Biochemist: The target is the copper chaperone CopZ from Clostridia: MEKTVLNVEGMSCSHCVNAVKNAVGALDGVAEVEVNLEGKTVTVTYDAGKVSLSAVKDAIEEEGYDVL
The starting nanobody, numbered sequentially along its chain, is: QVQLVESVGGLVQPGDSLRLSCAASGPNFDDLAFAWFRQVPGKEREFVSHINRYGRARYADSVEGRFTISRDSAKRTVYLQMNTLAPEDTAAYYCAALDRSAGPRRLAEYIYSWGQGTLVTVSS

The predicted pose of the binder on its target:
Amino acid sequence: MEKTVLNVEGMSCSHCVNAVKNAVGALDGVAEVEVNLEGKTVTVTYDAGKVSLSAVKDAIEEEGYDVL
Amino acid sequence: QVQLVESVGGLVQPGDSLRLSCAASGPNFDDLAFAWFRQVPGKEREFVSHINRYGRARYADSVEGRFTISRDSAKRTVYLQMNTLAPEDTAAYYCAALDRSAGPRRLAEYIYSWGQGTLVTVSS
Repeated sequence: MEKTVLNVEGMSCSHCVNAVKNAVGALDGVAEVEVNLEGKTVTVTYDAGKVSLSAVKDAIEEEGYDVL
Repeated sequence: QVQLVESVGGLVQPGDSLRLSCAASGPNFDDLAFAWFRQVPGKEREFVSHINRYGRARYADSVEGRFTISRDSAKRTVYLQMNTLAPEDTAAYYCAALDRSAGPRRLAEYIYSWGQGTLVTVSS
């Protein structure tokens, strides 16, 4: 399992937290998603054999947020 | 640059199904995202569906549950399966390509290639 912290702009409320958790958590191979709204981070625990970090970043951006 | 060619659309009745295909010629099919847009004459193009390079699909609220976007890497083709068609679905449908992910507000700004469009008419 890999664990990565992503810096994400544009998240402003609890609806944004849920949108990111749901989008990233639905990817096959993602085990955990933690969103820190104040810190503007998304921490993802995932199986790199099943899902790439690029797929995680794409899902976040498709929900309307910017991964730095 | 990728070239996109949509299948022939058609005239169908309400409740019918129709599958559109979009053949993509050019390099790097697997690195592209694709979308379908539609346009009613006199109105702006509107988002219908998007599929990213990993297969994650998104839909406009008006078509979700009825339309399905898919991609086939071996055939270099993107599909739009349209079920339970209604008169409000009558439009010119356009296939589009992007080389990056984008959310709904910025998606159209990042499209760099469009198909010529194909007319779908749903009559009573």

Structural biologist: Every structure and binding effect here is a computed estimate, not a measurement.

Biochemist: Does p.Arg56Tyr weaken or strengthen the binder's grip?

Structural biologist: It is predicted to weaken it. The binder's Arg56, in CDR2, rests against target Ala59 and forms salt bridges with Glu62 and Glu63. The mutant cannot be placed reliably, probably because neutral tyrosine cannot pair with those acids as arginine does.

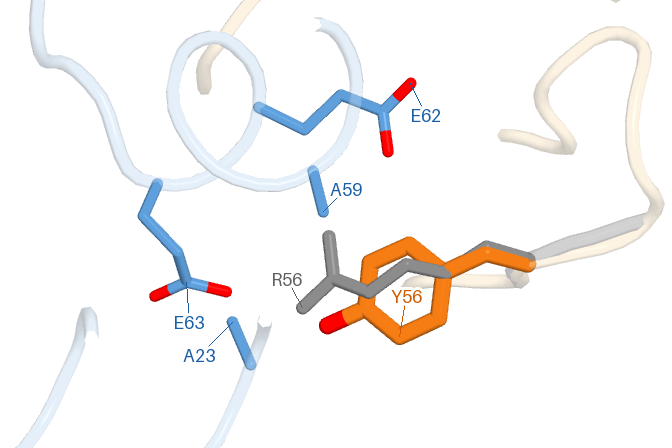
The p.Arg56Tyr replacement on the incumbent's pose, with the old side chain gray, the new one orange and target Ala59, Glu62 and Glu63 blue. Only one of the repeated predictions is pictured each time, with dashes for its possible hydrogen bonds; some don't hold up in repeat predictions, and the text doesn't count them.

Biochemist: I claim that p.Asn52His+p.Arg53Tyr+p.Ala102Glu binds about as well as the incumbent. True or false?

Structural biologist: False; predicted binding is far worse. In CDR2, Asn52 hydrogen-bonds to target Glu62 and Arg53 pairs with target Asp58, while CDR3's Ala102 grazes target Glu61 and Glu62. No dependable pose emerges. Losing a positive charge and adding a negative one plausibly suits this acidic helix badly, but the replacements cannot be separated.

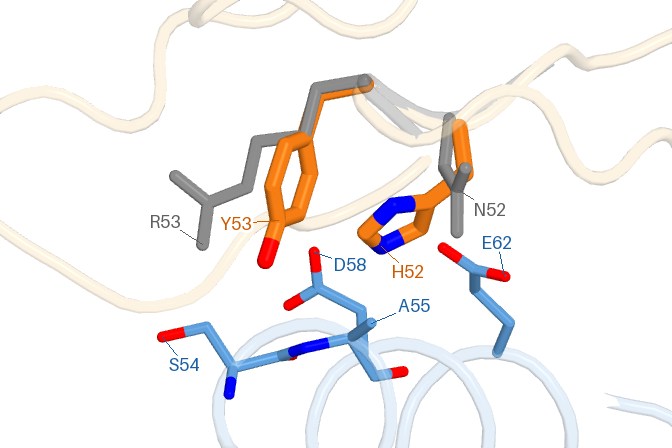
The p.Asn52His+p.Arg53Tyr replacements on the incumbent's pose, near target Asp58 and Glu62.

Biochemist: Is p.Tyr54His+p.Gly103Ser+p.Arg106Leu an upgrade or a downgrade?

Structural biologist: A large predicted downgrade, with uncertain placement. The binder's Tyr54, in CDR2, lies against target Ser54, Ala55 and Asp58. In CDR3, Gly103 hydrogen-bonds backbone to backbone with target Glu61, and Arg106 pairs with target Asp66. Disturbing any of these could be responsible.

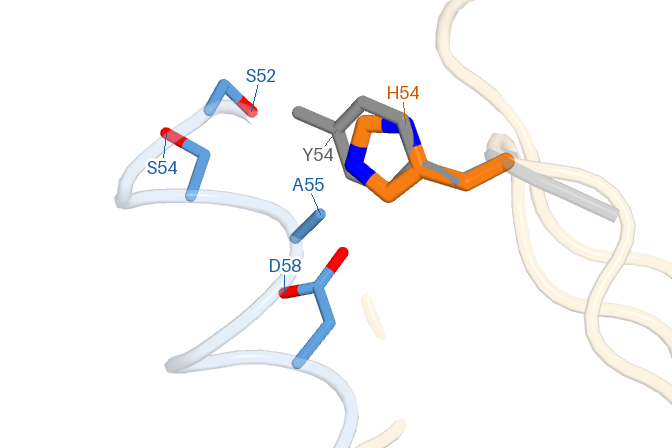
The p.Tyr54His replacement on the incumbent's pose, near target Ser54, Ala55 and Asp58.

Biochemist: True or false: p.Pro104Leu+p.Ala108Ile+p.Glu109Gln strengthens binding.

Structural biologist: True, predicted binding improves, and this mutant becomes the incumbent. The contacts don't explain it. Leu104 only brushes target Glu62, as proline does, and CDR3 positions 108 and 109 make no lasting contact before or after. The binder's Arg58 even loses its salt bridge to target Glu63. Altered loop shape or reduced negative charge might help, but no single replacement can take the credit.

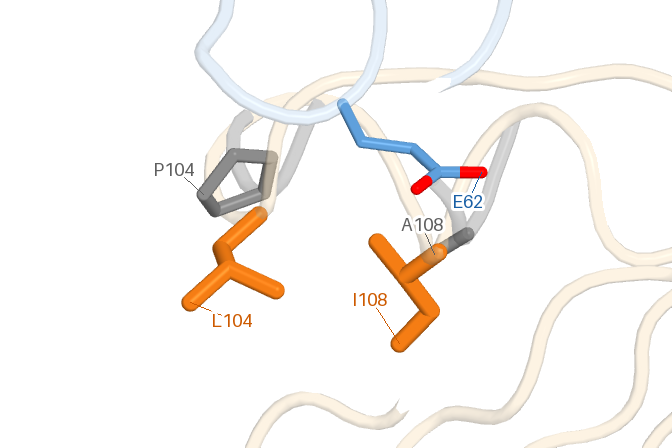
The p.Pro104Leu+p.Ala108Ile replacements, with target Glu62.

Biochemist: Is p.Gly103Phe a neutral change?

Structural biologist: No, it is predicted to be highly detrimental. Glycine brings the binder's backbone close enough to hydrogen-bond with that of target Glu61. The mutant has no trustworthy pose, and I suspect a bulky ring obstructs that approach.

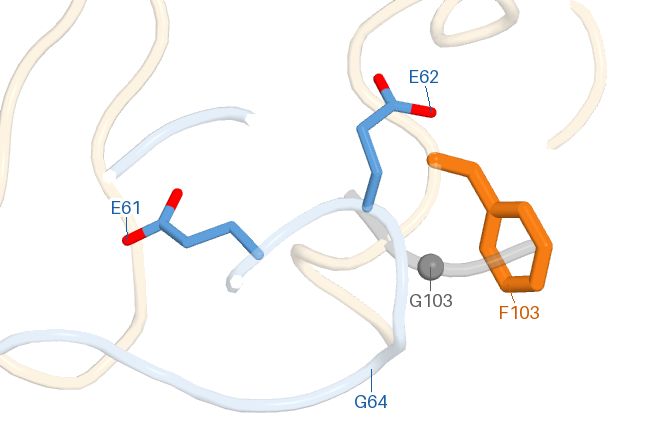
The p.Gly103Phe replacement, near target Glu61, Glu62 and Gly64.

Biochemist: Does p.Gly103Asp leave affinity intact?

Structural biologist: No, computed affinity drops. The binder adopts a different pose, and its backbone hydrogen bond moves from target Glu61 to Glu62. The new carboxylate also sits near that of Glu62, so repulsion may add to the cost of giving up glycine.

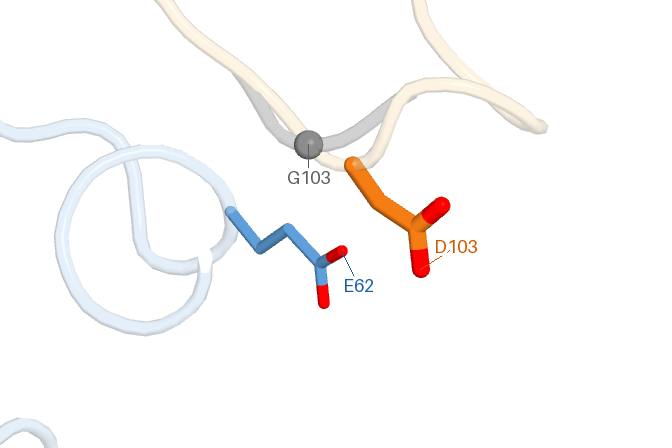
The p.Gly103Asp replacement near target Glu62, with the incumbent laid onto the new pose.

Biochemist: Does p.Arg53Leu loosen or tighten the grip?

Structural biologist: It loosens it greatly in the prediction, leaving no convincing arrangement. Leucine cannot reproduce the salt bridge from the binder's Arg53 to target Asp58, which suggests that this charge pair is an important anchor.

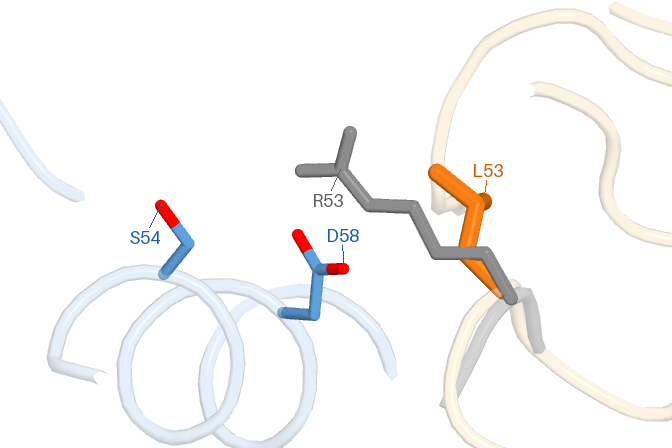
The p.Arg53Leu replacement on the incumbent's pose, near target Ser54 and Asp58.

Biochemist: Suppose I say p.Tyr54Phe+p.Ala102Gly+p.Ile108Arg and the incumbent bind about equally. Is that true?

Structural biologist: No; the mutant is expected to bind far worse, and its position is unresolved. The binder's Tyr54 loses its hydroxyl beside target Ser54, Ala55 and Asp58. Ala102 only skims the target and Ile108 has no steady contact, but replacing them could alter CDR3's shape, so the cause stays open.

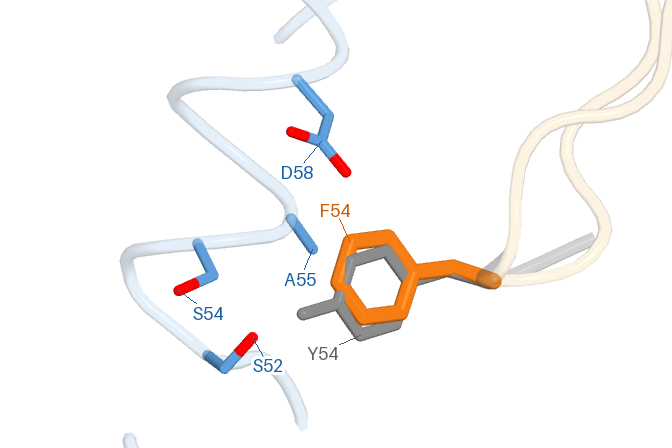
The p.Tyr54Phe replacement on the incumbent's pose, near target Ser54, Ala55 and Asp58.

Biochemist: For binding, is p.Ser101Ala an upgrade or a downgrade?

Structural biologist: A predicted upgrade, and it becomes the incumbent. Ser101, in CDR3, touches and hydrogen-bonds to target Asp58 and Glu62. Alanine keeps only the contact with Asp58, but the binder's neighboring Arg100 gains a salt bridge to target Glu61. I infer that dropping the hydroxyl lets the loop settle differently, and that the new pairing outweighs the lost hydrogen bonds.

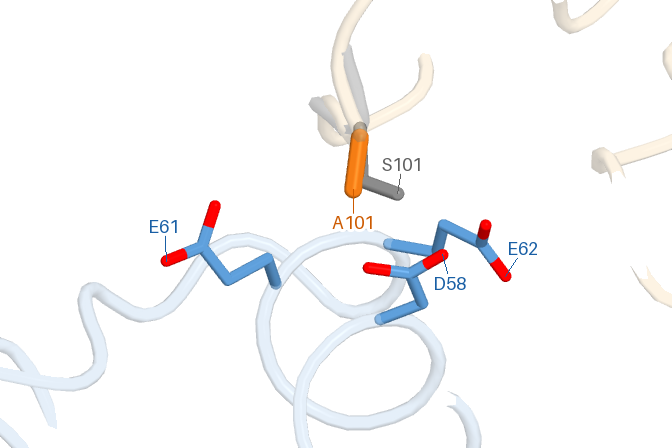
The p.Ser101Ala replacement, with target Asp58, Glu61 and Glu62.

Biochemist: True or false: p.Asn52Glu improves binding.

Structural biologist: False; modelled binding gets much weaker, without a reliable pose. The binder's Asn52 nestles against target Glu62 and hydrogen-bonds to it. Glutamate is longer, lacks the amide donor and would put one negative charge against another.

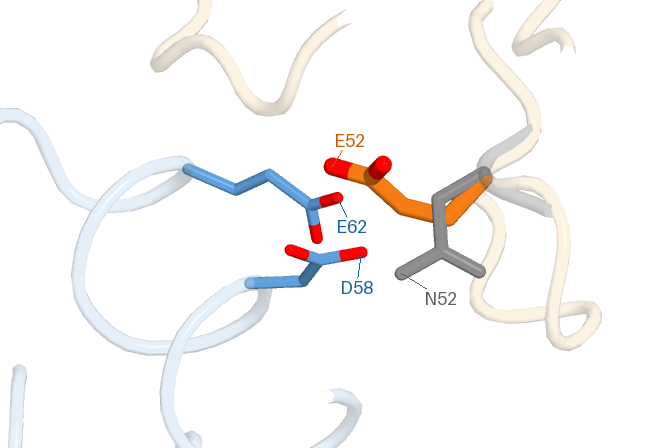
The p.Asn52Glu replacement on the incumbent's pose, near target Asp58 and Glu62.

Biochemist: Is p.Gly103Ala neutral as far as binding goes?

Structural biologist: No, the predicted harm is large. Alanine touches target Glu62, but the backbone hydrogen bond to Glu61 disappears. The binder also loses Arg100's salt bridge to Glu61 and His50's contact with Glu62. Even a methyl group seems enough to unseat the loop, whether through crowding or through lost backbone freedom.

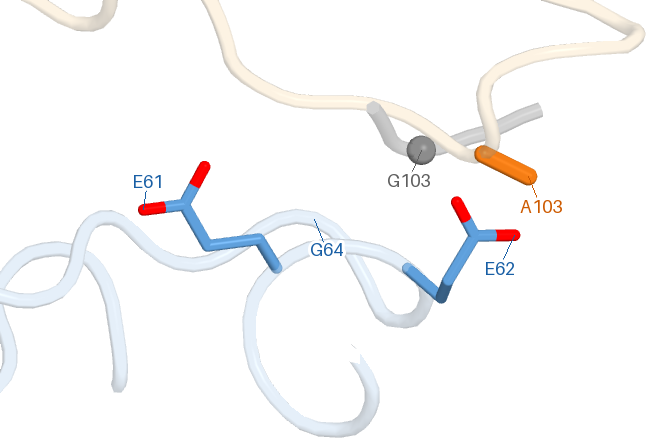
The p.Gly103Ala replacement, near target Glu61, Glu62 and Gly64.

Biochemist: Does affinity survive p.Tyr54Leu?

Structural biologist: No, predicted affinity falls steeply. In the incumbent, the binder's Tyr54 covers target Ser54 and Ala55. The mutant cannot be positioned with confidence. Branched leucine may be a poor substitute for a flat ring over these small residues, and it also lacks the hydroxyl.

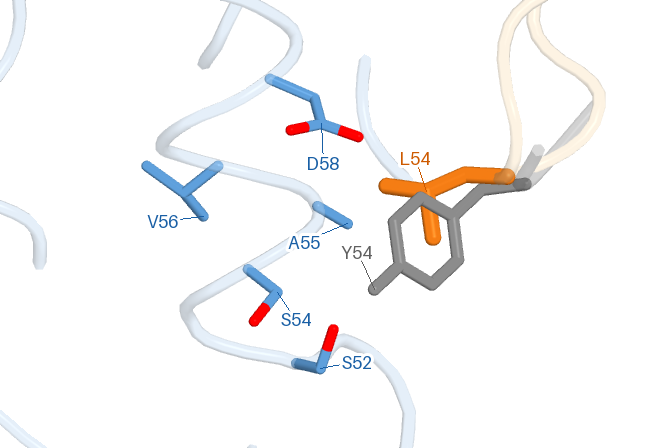
The p.Tyr54Leu replacement on the incumbent's pose, near target Ser54 and Ala55.

Biochemist: Does p.Arg53Pro+p.Tyr54Phe+p.Arg58Glu weaken or strengthen the grip?

Structural biologist: It is computed to weaken it severely, and no clear pose remains. The binder gives up Arg53's salt bridge to target Asp58 and Tyr54's hydroxyl. Its Arg58, which hydrogen-bonds to the backbone of target Glu62, becomes an acid. Losing Arg53 is costly even alone, so I cannot say what the others add.

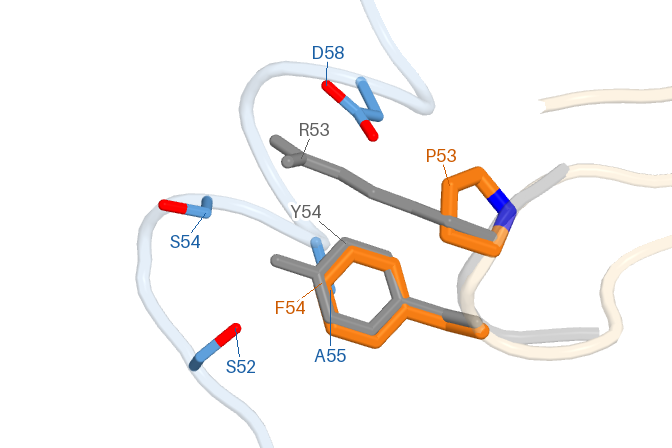
The p.Arg53Pro+p.Tyr54Phe replacements on the incumbent's pose, near target Ser54, Ala55 and Asp58.

Biochemist: My claim is that p.Arg58Ile+p.Ala101Lys+p.Gly103Pro matches the incumbent. True or false?

Structural biologist: False; it is predicted to bind far worse, with no settled orientation. Isoleucine cannot make the binder's Arg58 hydrogen bond to target Glu62. Lysine, though positive, may crowd the spot where Ala101 meets target Asp58. Proline restricts the backbone where Gly103 meets target Glu61. Their individual costs are unknown.

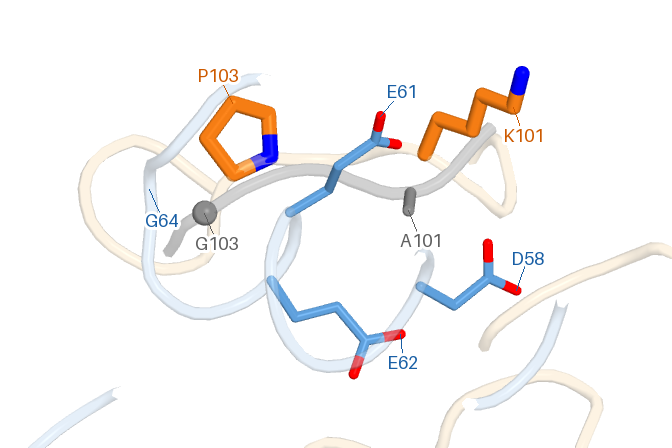
The p.Ala101Lys+p.Gly103Pro replacements, near target Asp58, Glu61 and Glu62.

Biochemist: Would you call p.Arg58Lys+p.Asp99Pro+p.Gln109Glu an upgrade or a downgrade?

Structural biologist: A predicted downgrade, which the contacts don't account for. The binder's Lys58 keeps the hydrogen bond to target Glu62's backbone and adds a salt bridge to Glu63, while Ala101 gains contact with Glu62. Positions 99 and 109 have no persistent target contact either way. Proline might distort CDR3, or the restored glutamate might be unfavorable near an acidic surface.

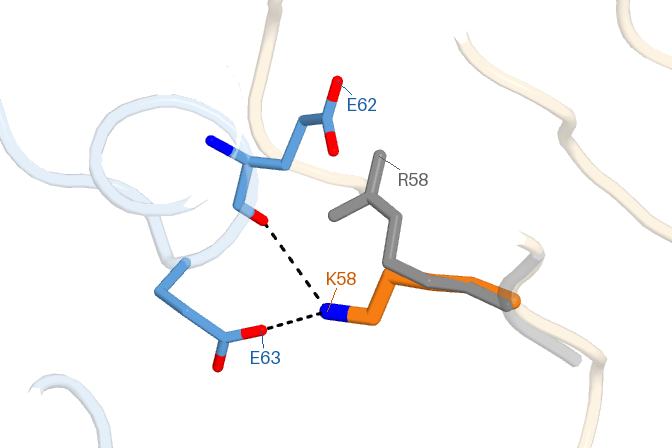
The p.Arg58Lys replacement, with target Glu62 and Glu63.

Biochemist: True or false: p.Tyr54Lys strengthens binding.

Structural biologist: False; expected binding is much weaker, and the pose is undetermined. The binder's ring faces uncharged target Ser54 and Ala55. Flexible lysine, like leucine, presumably cannot cover them as well, and its charge does not compensate despite the acids nearby.

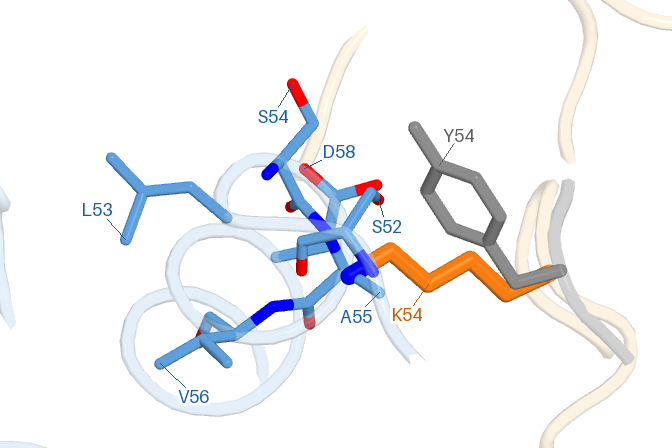
The p.Tyr54Lys replacement on the incumbent's pose, near target Ser54, Ala55 and Asp58.

Biochemist: Is p.Asn52Ser a neutral replacement?

Structural biologist: No, it is strongly detrimental in the prediction, with no credible placement. Serine can donate a hydrogen bond, but may be too short to meet target Glu62 as the binder's Asn52 does. Together with the glutamate mutant, this suggests that both reach and chemistry matter.

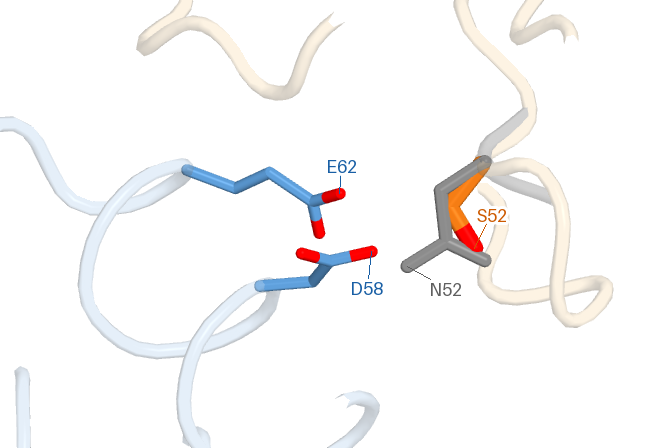
The p.Asn52Ser replacement on the incumbent's pose, near target Asp58 and Glu62.

Biochemist: Does p.Arg100Lys+p.Gly103Leu+p.Leu104Ile preserve affinity?

Structural biologist: No, modelled affinity drops sharply, and the binder finds no well-defined position. Lysine retains the charge with which Arg100 pairs with target Glu61, and Leu104 only grazes target Glu62. Given the single replacements at Gly103, I suspect leucine there of disrupting the backbone bond to Glu61, though this mutant doesn't isolate it.

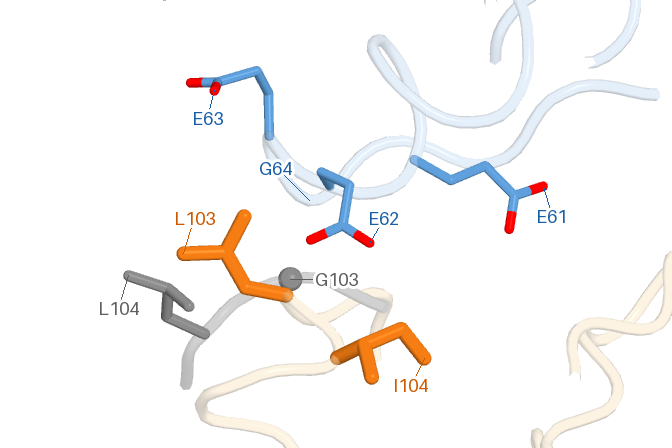
The p.Gly103Leu+p.Leu104Ile replacements, near target Glu61, Glu62, Glu63 and Gly64.

Biochemist: Which design is best overall?

Structural biologist: The one carrying p.Ser101Ala+p.Pro104Leu+p.Ala108Ile+p.Glu109Gln. It is predicted to bind far better than the starting nanobody, although confidence in its interface is only moderate.
Its sequence is: QVQLVESVGGLVQPGDSLRLSCAASGPNFDDLAFAWFRQVPGKEREFVSHINRYGRARYADSVEGRFTISRDSAKRTVYLQMNTLAPEDTAAYYCAALDRAAGLRRLIQYIYSWGQGTLVTVSS

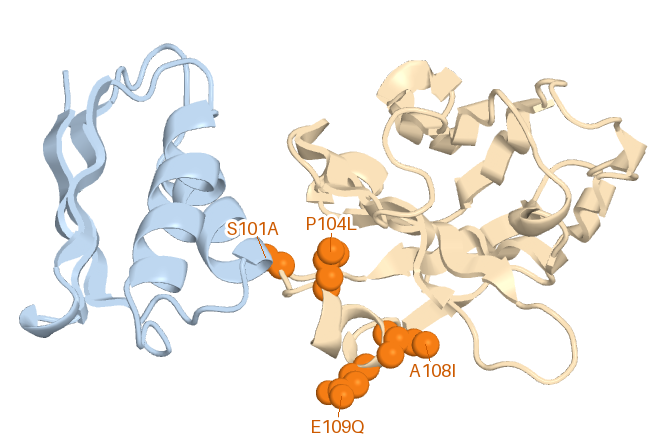
The final complex, with the target pale blue, the binder pale orange and side chains differing from the start as orange spheres.

Biochemist: What does this target want from a binder?

Structural biologist: The predictions favor positive charges and hydrogen-bond donors precisely placed along its acidic helix. In and around CDR2, that means Arg53 for target Asp58, Arg56 for target Glu62 and Glu63, and Asn52's amide for target Glu62. The binder's His50 and Arg58 also meet Glu62, though neither is tested alone. Binder position 54 favors tyrosine over target Ser54 and Ala55; whether phenylalanine would suffice remains open.

In CDR3, they favor glycine at 103 for the backbone bond to target Glu61, and alanine over serine at 101, with Arg100 reaching Glu61. Leu104, Ile108 and Gln109 are supported only as a set. The predictions argue against any side chain at 103, acids facing target Glu62, uncharged replacements for Arg53 or Arg56, a shorter side chain at 52, and leucine or lysine in place of Tyr54.